# Fitting a minibinder to a helix-and-loop site on arsenate reductase

How does a binder hold a surface where a leucine and a tyrosine lie among charged side chains and exposed backbone? It has to cover the nonpolar atoms while giving the polar groups something in exchange for the water they lose. This is the problem posed by a site on arsenate reductase (glutaredoxin) from an unclassified Bacteroidota organism, and the starting point is a helical minibinder of 72 residues. Nothing is measured in a lab: both the structures and the effects of each replacement are computed.

Target sequence: MVTIYHNPRCKKSREGLEYLKSRTSRINIREYLNDLLTSGELDEILLKSGLKPSDLVRQQEEIYKRELKGKHFTDEEWKRILLDNPRLIVRPIVVGKYRAVLAHPASRAEEVLTH

Starting binder sequence: MTERERMMASLREIAETSRSKEEALERLKEVNKKLNSEESLKMVYEMLKAIKNDPSQDVERAREIVRRIMRQ

Backbone model:
Amino acid sequence: MVTIYHNPRCKKSREGLEYLKSRTSRINIREYLNDLLTSGELDEILLKSGLKPSDLVRQQEEIYKRELKGKHFTDEEWKRILLDNPRLIVRPIVVGKYRAVLAHPASRAEEVLTH
Amino acid sequence: MTERERMMASLREIAETSRSKEEALERLKEVNKKLNSEESLKMVYEMLKAIKNDPSQDVERAREIVRRIMRQ
């Protein structure tokens, strides 16, 4: 089973989901803007992706530009910021059994599928 | 050099030279990004999970976890 952290209003997120549907029928769709991301889910994403919390930040968001840009935060502080402001989180994030990726481009989702 | 051989060499180096729990975790995450086989991914993920869940901040605990799982 593969989980996709999805925003249906985002073209890149829709492309990632379309790619996954062509590859597997076992997809858990997490609309994390409607059903908020948990700390455990974020920890799993970070552990499986190898990314730092700051790597998950969409710097084009107005809250980033106005309130966060230019400031120093620890990894734990960034995790709190992301959980409190889920619009900041890059999408789509695809999580497999042992690996997670940002599916930019959508075909990167293949990296989480086992062969 | 095979993927498994490269992985094992990297894991040995991590167990020998990492200076902190956080450095070991970061280096293991970089190894994980390069792997393709399910067996290798499982091994490194088990290391990441075990180190993350260990309450100790002592790097030698992290090194021991890597060595133990390598021997499995």

The site joins a helical stretch of the target, carrying Glu44, Leu47 and Lys48, to its loop residues Gly50, Lys97, Tyr98, Arg99 and His115. The binder faces it with helices 2 and 3 and the loop between them. Every replacement is in the binder, and each candidate is built from the running best and compared with it.

## Candidate 1: Asn32→Gln

Binder Asn32, in helix 2, makes a backbone hydrogen bond to target Arg99. Asn32→Gln leaves the design a stronger predicted binder, and it becomes the running best.

Gln32 hydrogen-bonds to the backbone of target Leu47 and Gly50, while binder Lys33 loses contact with that glycine. The extra methylene probably lets the amide reach backbone groups that asparagine cannot.

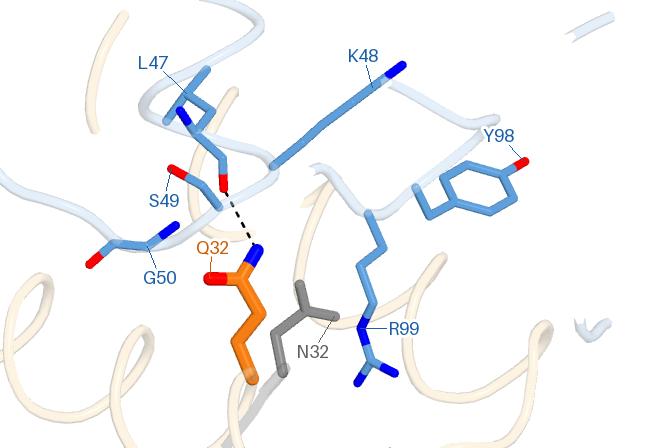
Asn32→Gln, with the old side chain gray, the new one orange and target residues, including Leu47, Gly50 and Arg99, blue. The close-ups each come from a single predicted structure, whose polar contacts are dashed; the text counts only contacts that most of the models share.

## Candidate 2: Val31→Leu/Gln32→Phe/Leu41→Arg

In helix 2, binder Val31 has no lasting target contact, and Gln32 bonds to the backbone of target Leu47 and Gly50. Binder Leu41, in helix 3, rests against target Arg99. Predicted affinity is far higher than for the running best, and all three replacements are carried forward.

The binder settles into a shifted position. Phe32 lies against target Leu47 and Tyr98, and Arg41 hydrogen-bonds to the backbone of target Lys48 and Tyr98, despite touching the similarly charged target Arg99. Leu31 still has no steady partner.

Elsewhere, binder Lys29 moves from target Gly50 to Leu47, and binder Lys33 regains that glycine. Binder Asn36 takes over from Leu35 in the backbone bond to target Arg99, and binder Glu38 loses its salt bridge to target Lys97. Aromatic cover and arginine's hydrogen bonds plausibly outweigh that loss, though this candidate cannot divide the credit.

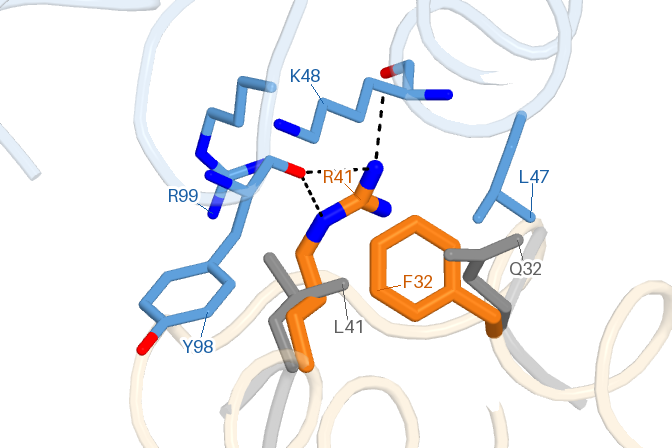
Gln32→Phe/Leu41→Arg near target Leu47, Lys48, Tyr98 and Arg99, with the old binder superposed on the new pose.

## Candidate 3: Glu38→Arg

Binder Glu38, early in helix 3, touches target Tyr98 and His115. In predicted binding, the Glu38→Arg variant is essentially unchanged, so the running best stays.

Arg38 keeps those contacts and bonds to the backbone of target His115, but brings a positive charge near target Lys97. The gain and the repulsion may cancel, or charge may matter little here.

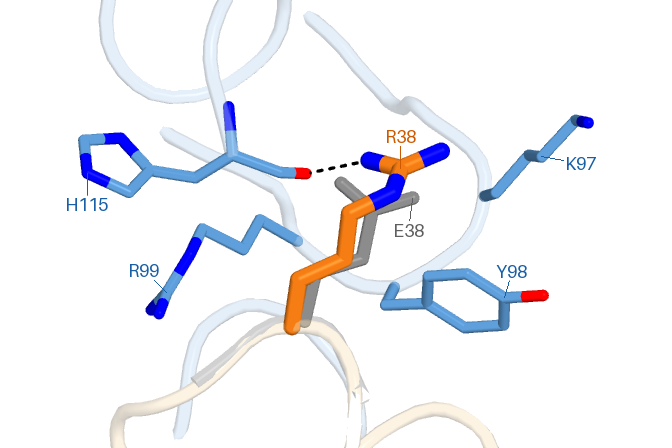
Glu38→Arg beside target Lys97, Tyr98 and His115.

## Candidate 4: Tyr45→Arg

Binder Tyr45, in helix 3, nestles among target Glu44, Leu47, Lys48 and Tyr98 and hydrogen-bonds to the glutamate. Tyr45→Arg leaves a far weaker predicted binder and is dropped.

The variant cannot be placed reliably on the target. Arginine could in principle pair with the glutamate, but its flexible, charged chain is probably a poor substitute for a broad ring against nonpolar neighbours.

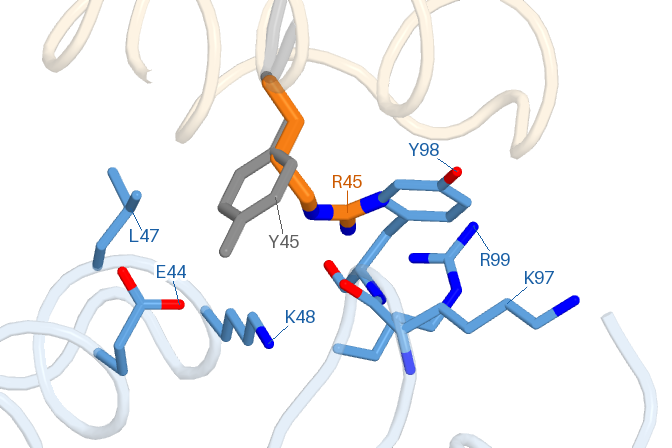
Tyr45→Arg, overlaid on the earlier pose, with target Glu44, Leu47, Lys48 and Tyr98.

## Candidate 5: Lys33→Leu/Glu38→His/Arg41→Trp

Binder Lys33, in helix 2, touches target Gly50, and binder Glu38 meets target Tyr98 and His115. Arg41 supplies the binder's bonds to the backbone of target Lys48 and Tyr98. Modelled affinity is much lower than for the running best, which stands.

No dependable arrangement emerges. Tryptophan lacks arginine's spread of hydrogen-bond donors, a plausible cause, although the other replacements may contribute.

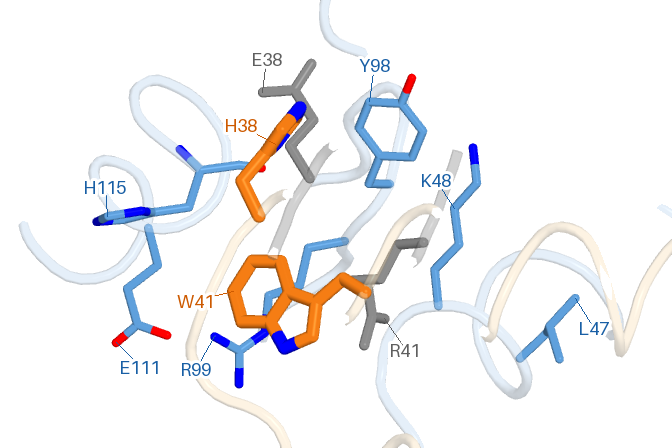
Glu38→His/Arg41→Trp with target Lys48, Tyr98, Arg99 and His115.

## Candidate 6: Phe32→Tyr

Binder Phe32 covers target Leu47 and Tyr98, and tyrosine adds a hydroxyl to its ring. Binding-wise, the variant is predicted to be about the same, and Phe32 is retained.

Tyr32 keeps the ring contacts and bonds to the backbone of target Tyr98. Binder Arg41 also comes to lean on that residue, while binder Glu38 leaves target His115. The new bond may only repay the cost of taking the hydroxyl out of water.

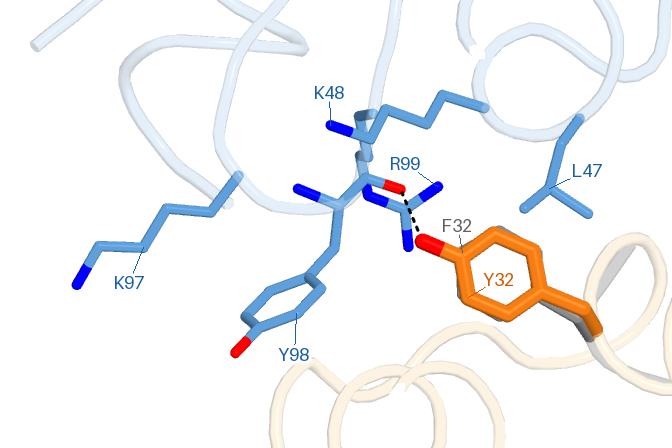
Phe32→Tyr next to target Leu47 and Tyr98.

## Candidate 7: Lys33→Asn/Arg41→Gly/Lys42→Tyr

Binder Lys33 meets target Gly50, binder Arg41 bonds to the target backbone, and its helix 3 neighbour Lys42 lies along target Tyr98. Together, the replacements leave a much weaker predicted binder, and none is kept.

The bound geometry is uncertain. Glycine removes the arginine side chain entirely and tends to destabilize helices, either of which could matter, but its effect is not isolated.

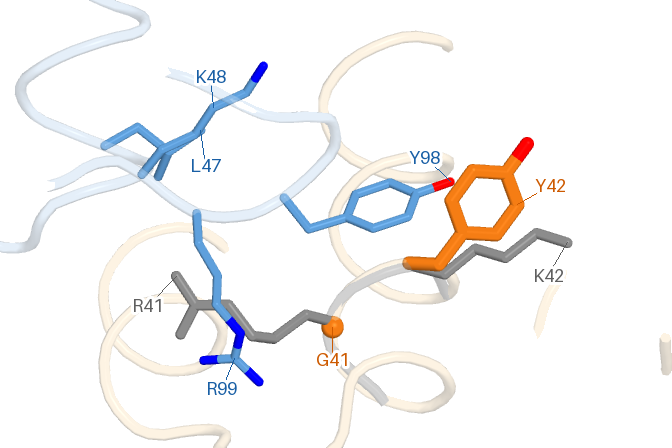
Arg41→Gly/Lys42→Tyr, overlaid on the earlier pose, with target Lys48, Tyr98 and Arg99.

## Candidate 8: Lys34→Gly/Asn36→Ile/Arg41→Ser

On the binder, Lys34 in helix 2 has no steady target partner, loop residue Asn36 makes a backbone bond to target Arg99, and Arg41 reaches the backbone of target Lys48 and Tyr98. Computed affinity falls far below that of the running best, so the set is discarded.

There is no trustworthy complex to inspect. Serine is probably too short to bond where arginine does, and the glycine and branched isoleucine may also disturb the turn between the helices.

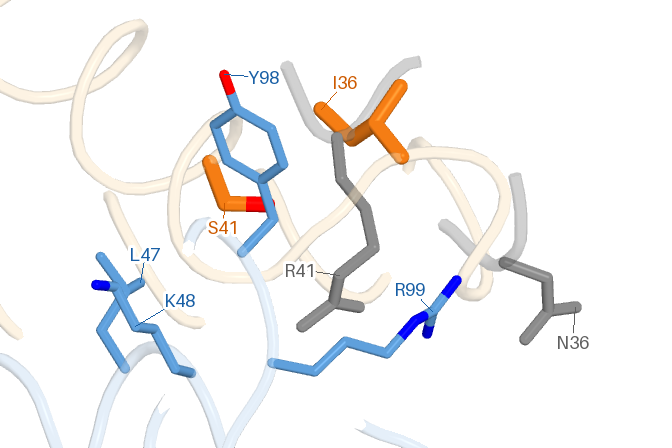
Asn36→Ile/Arg41→Ser, superposed on the earlier pose, near target Lys48, Tyr98 and Arg99.

## Candidate 9: Tyr45→Met

Binder Tyr45 contacts target Leu47, Lys48 and Tyr98 and bonds to target Glu44. In predicted binding, the Tyr45→Met variant is severely impaired, and the tyrosine stays.

Met45 still touches target Leu47 and Tyr98 but no longer engages Glu44 or Lys48. Binder Leu48 also loses target Leu47, although binder Lys33 gains it and binder Arg41 settles against target Tyr98. Nonpolar contact alone seems insufficient: the ring's shape, its hydrogen bond or both are likely needed.

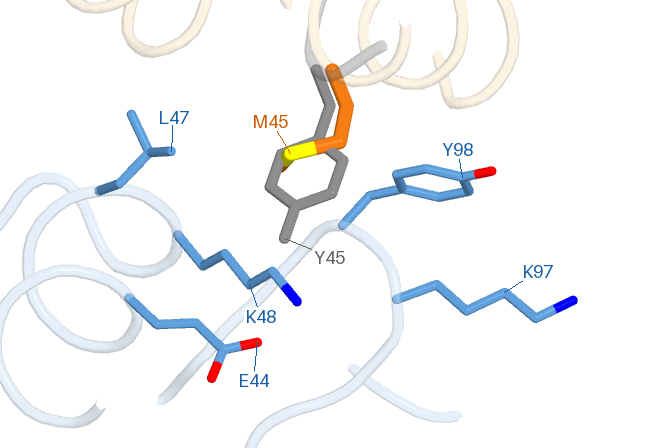
Tyr45→Met among target Glu44, Leu47, Lys48 and Tyr98.

## Candidate 10: Phe32→Glu/Glu38→Lys/Tyr45→Phe

Binder Phe32 and Tyr45 both touch target Leu47 and Tyr98, with Tyr45 also bonding to target Glu44. Binder Glu38 lies by target Tyr98 and His115. The combination leaves a far weaker predicted binder and is set aside.

Its placement is unresolved. Glu32 would put a charge against nonpolar surface, and Phe45 lacks the bonding hydroxyl. Either could hurt, so the value of the hydroxyl alone remains unknown.

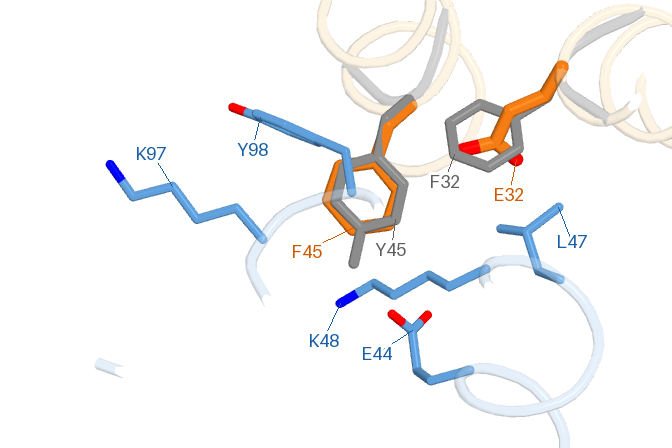
Phe32→Glu/Tyr45→Phe, overlaid on the earlier pose, with target Glu44, Leu47 and Tyr98.

## Candidate 11: Phe32→Lys/Leu35→Met/Leu48→Met

Binder Phe32 covers target Leu47 and Tyr98, and binder Leu48, in helix 3, touches the same leucine. Leu35, in the binder's loop, has no persistent target contact. Expected affinity is much lower than for the running best, which is kept.

The modelled complex is too uncertain to show contacts. Trading a ring for a charged group at position 32 is a likely cause, but the methionines cannot be cleared.

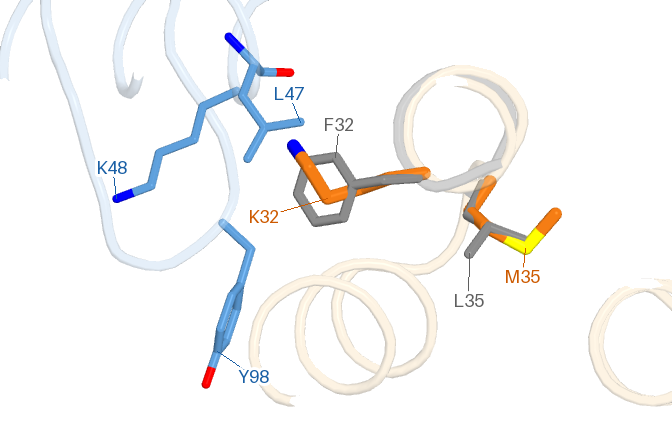
Phe32→Lys/Leu35→Met, superposed on the earlier pose, with target Leu47, Lys48 and Tyr98.

## Candidate 12: Lys29→Gly

Binder Lys29, in helix 2, leans on target Leu47. Binding-wise, the glycine variant is computed to be roughly unchanged, and it is not adopted.

Gly29 only grazes the leucine, while binder Phe32 gains contact with target Lys48. The lysine's contribution appears small or readily compensated.

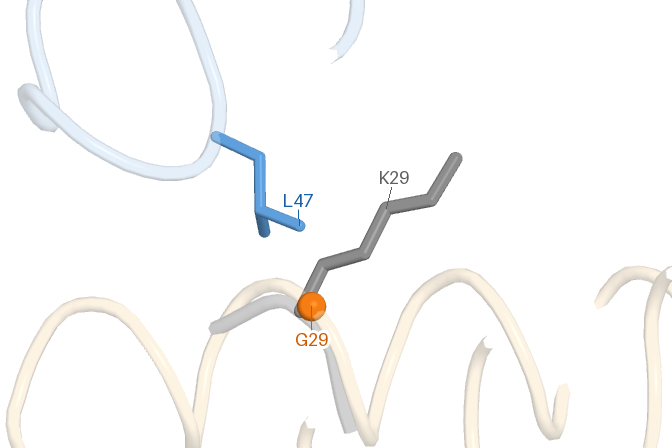
Lys29→Gly beside target Leu47.

## Candidate 13: Thr17→Ser

Binder Thr17 sits in helix 1 with no steady target contact. Thr17→Ser leaves an about equally good predicted binder, and the running best is unaltered.

Ser17 is likewise away from the interface, so losing a methyl group probably changes little that the target meets.

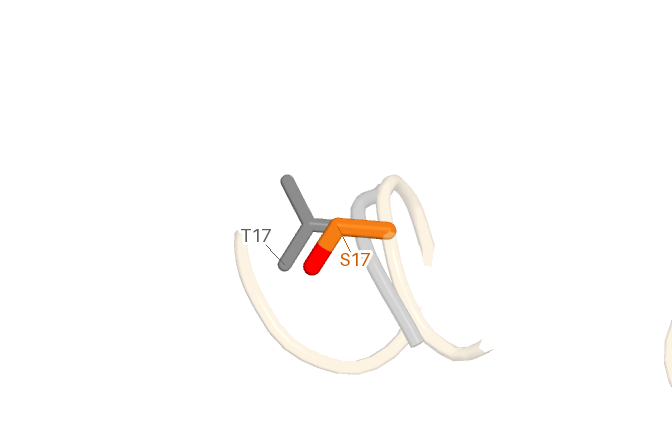
Thr17→Ser, with no target residue near enough to draw.

## Candidate 14: Arg41→Ile

Binder Arg41 lies against target Arg99 while bonding to the backbone of target Lys48 and Tyr98. With isoleucine, predicted affinity is far lower than for the running best, so arginine remains.

Ile41 touches target Tyr98, Arg99 and His115, but its side chain cannot hydrogen-bond. The binder shifts: its Phe32 leaves target Leu47 and Tyr98, its Lys29 returns to target Gly50, and its Phe32 and Leu35 make backbone bonds to target Arg99. This single replacement suggests that Arg41 holds the orientation in which the phenylalanine ring can cover the nonpolar patch.

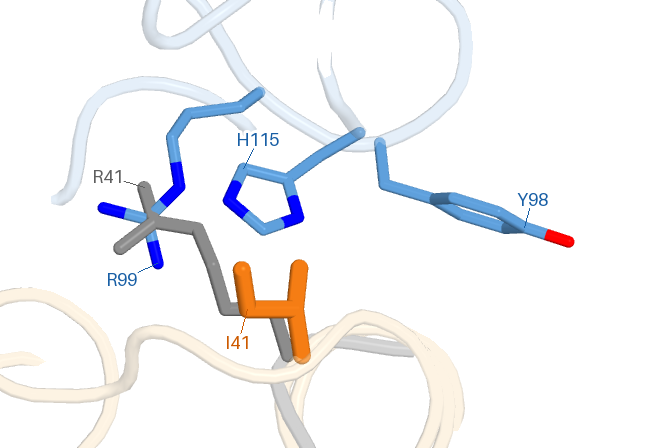
Arg41→Ile near target Tyr98, Arg99 and His115, with the old binder superposed on the new pose.

## Candidate 15: Lys33→Tyr

Binder Lys33 rests against the target loop at Gly50. In modelled binding, the Lys33→Tyr variant is greatly impaired, and it is dropped.

Tyr33 still touches the glycine, and binder Lys29 loses target Leu47. Since removing the Lys29 side chain is tolerated, these contacts do not explain so large a decline.

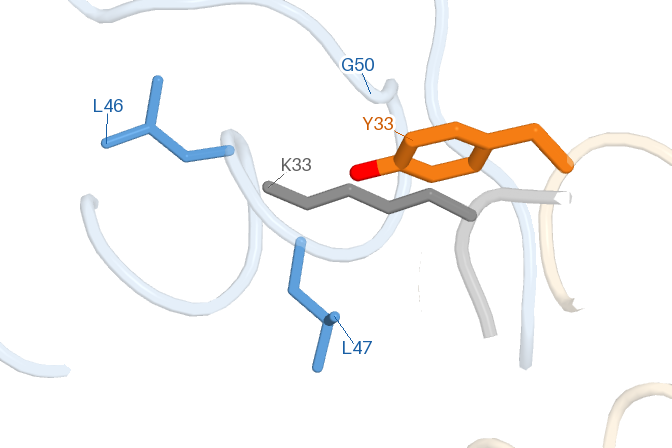
Lys33→Tyr with target Leu46, Leu47 and Gly50.

## Candidate 16: Glu38→Tyr/Lys42→Leu/Lys49→Ile

Along binder helix 3, Glu38 touches target Tyr98 and His115, Lys42 touches target Tyr98, and Lys49 just brushes target Glu44. Replacing all three leaves a far weaker predicted binder, which is not carried forward.

No reliable docking results. Swapping charged residues for largely nonpolar ones may change which face the helix presents, but no individual cause can be identified.

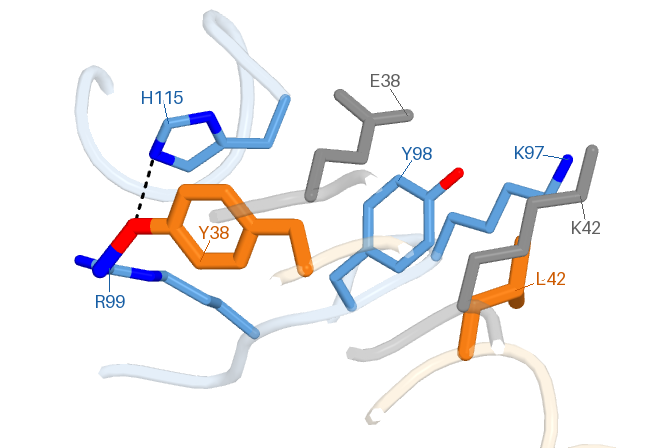
Glu38→Tyr/Lys42→Leu with target Lys97, Tyr98, Arg99 and His115.

## Candidate 17: Leu35→Ile/Ser37→Gly/Arg41→Tyr

In the binder's loop, Leu35 has no steady target partner and Ser37 lightly meets target Arg99. Binder Arg41 bonds to the target backbone. Computed affinity is far below that of the running best, which stays.

The variant's position is again uncertain. Tyrosine probably cannot reproduce arginine's bonding pattern, and glycine may loosen the loop as well.

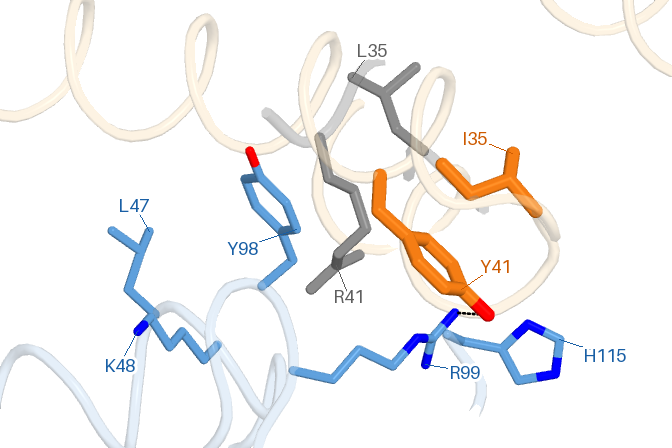
Leu35→Ile/Arg41→Tyr near target Lys48, Tyr98 and Arg99.

## Candidate 18: Phe32→Tyr/Tyr45→His/Lys49→Glu

Binder Phe32 and Tyr45 share target Leu47 and Tyr98. Tyr45 also meets target Lys48 and bonds to target Glu44, which binder Lys49 scarcely reaches. Binding-wise, the variant is predicted to be impaired, and it is not kept.

His45 retains the bond to target Glu44 and contact with Tyr98, but loses target Leu47 and Lys48. Tyr32 touches both of those and bonds to the backbone of target Tyr98. Glu49 puts a like charge near target Glu44, which gains a salt bridge to binder Lys52. The smaller ring and the repulsion are the likelier costs, since Phe32→Tyr alone is about neutral.

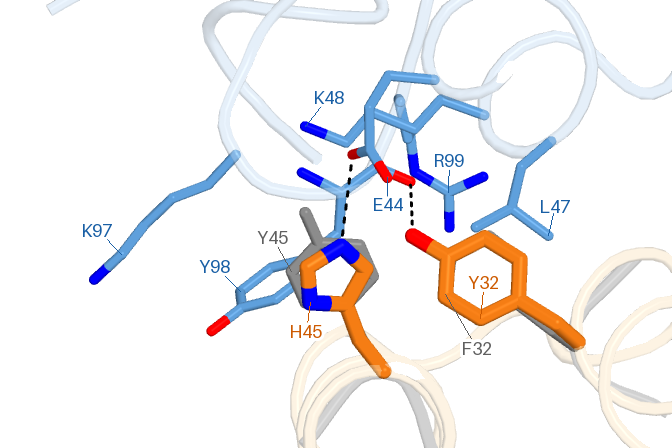
Phe32→Tyr/Tyr45→His with target Glu44, Leu47, Lys48 and Tyr98.

## The resulting design

The overall best is candidate 2, which differs from the start by Val31→Leu/Asn32→Phe/Leu41→Arg. Its predicted binding is far better than the starting design's, and its interface is modelled with confidence.

Final binder sequence: MTERERMMASLREIAETSRSKEEALERLKELFKKLNSEESRKMVYEMLKAIKNDPSQDVERAREIVRRIMRQ

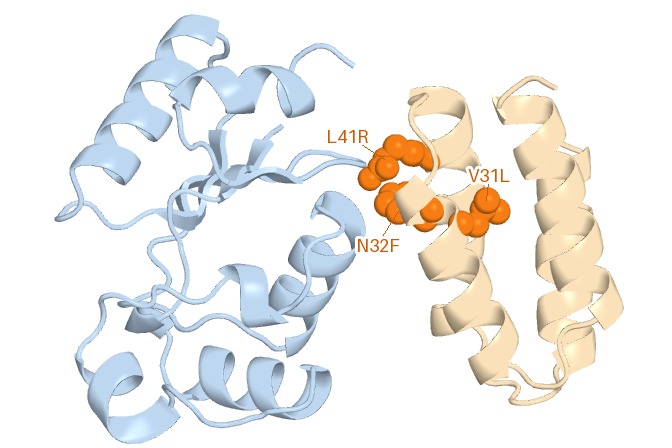
The whole final complex, with the target pale blue, the binder pale orange and side chains that differ from the start as orange spheres.

## What this target wants from a binder

The predictions favor aromatic cover over target Leu47 and Tyr98, together with hydrogen bonds to nearby polar groups. The clearest preferences are arginine at binder position 41, reaching the backbone of target Lys48 and Tyr98, and tyrosine at 45, combining broad contact with a bond to target Glu44. Binder position 32 accepts phenylalanine or tyrosine about equally. Around these, binder Asn36, Lys42 and Leu48 make supporting contacts whose separate worth is untested, as is that of Leu31.

The predictions argue against isoleucine at binder position 41, arginine or methionine at 45 and, for unclear reasons, tyrosine in place of Lys33. Charged residues at 32 and the other replacements at 41 also look unfavorable, though they appear only in combinations. Thr17→Ser, Lys29→Gly and Glu38→Arg are each tolerated, so those positions appear to offer more freedom than the arginine and the aromatic rings that carry the interface.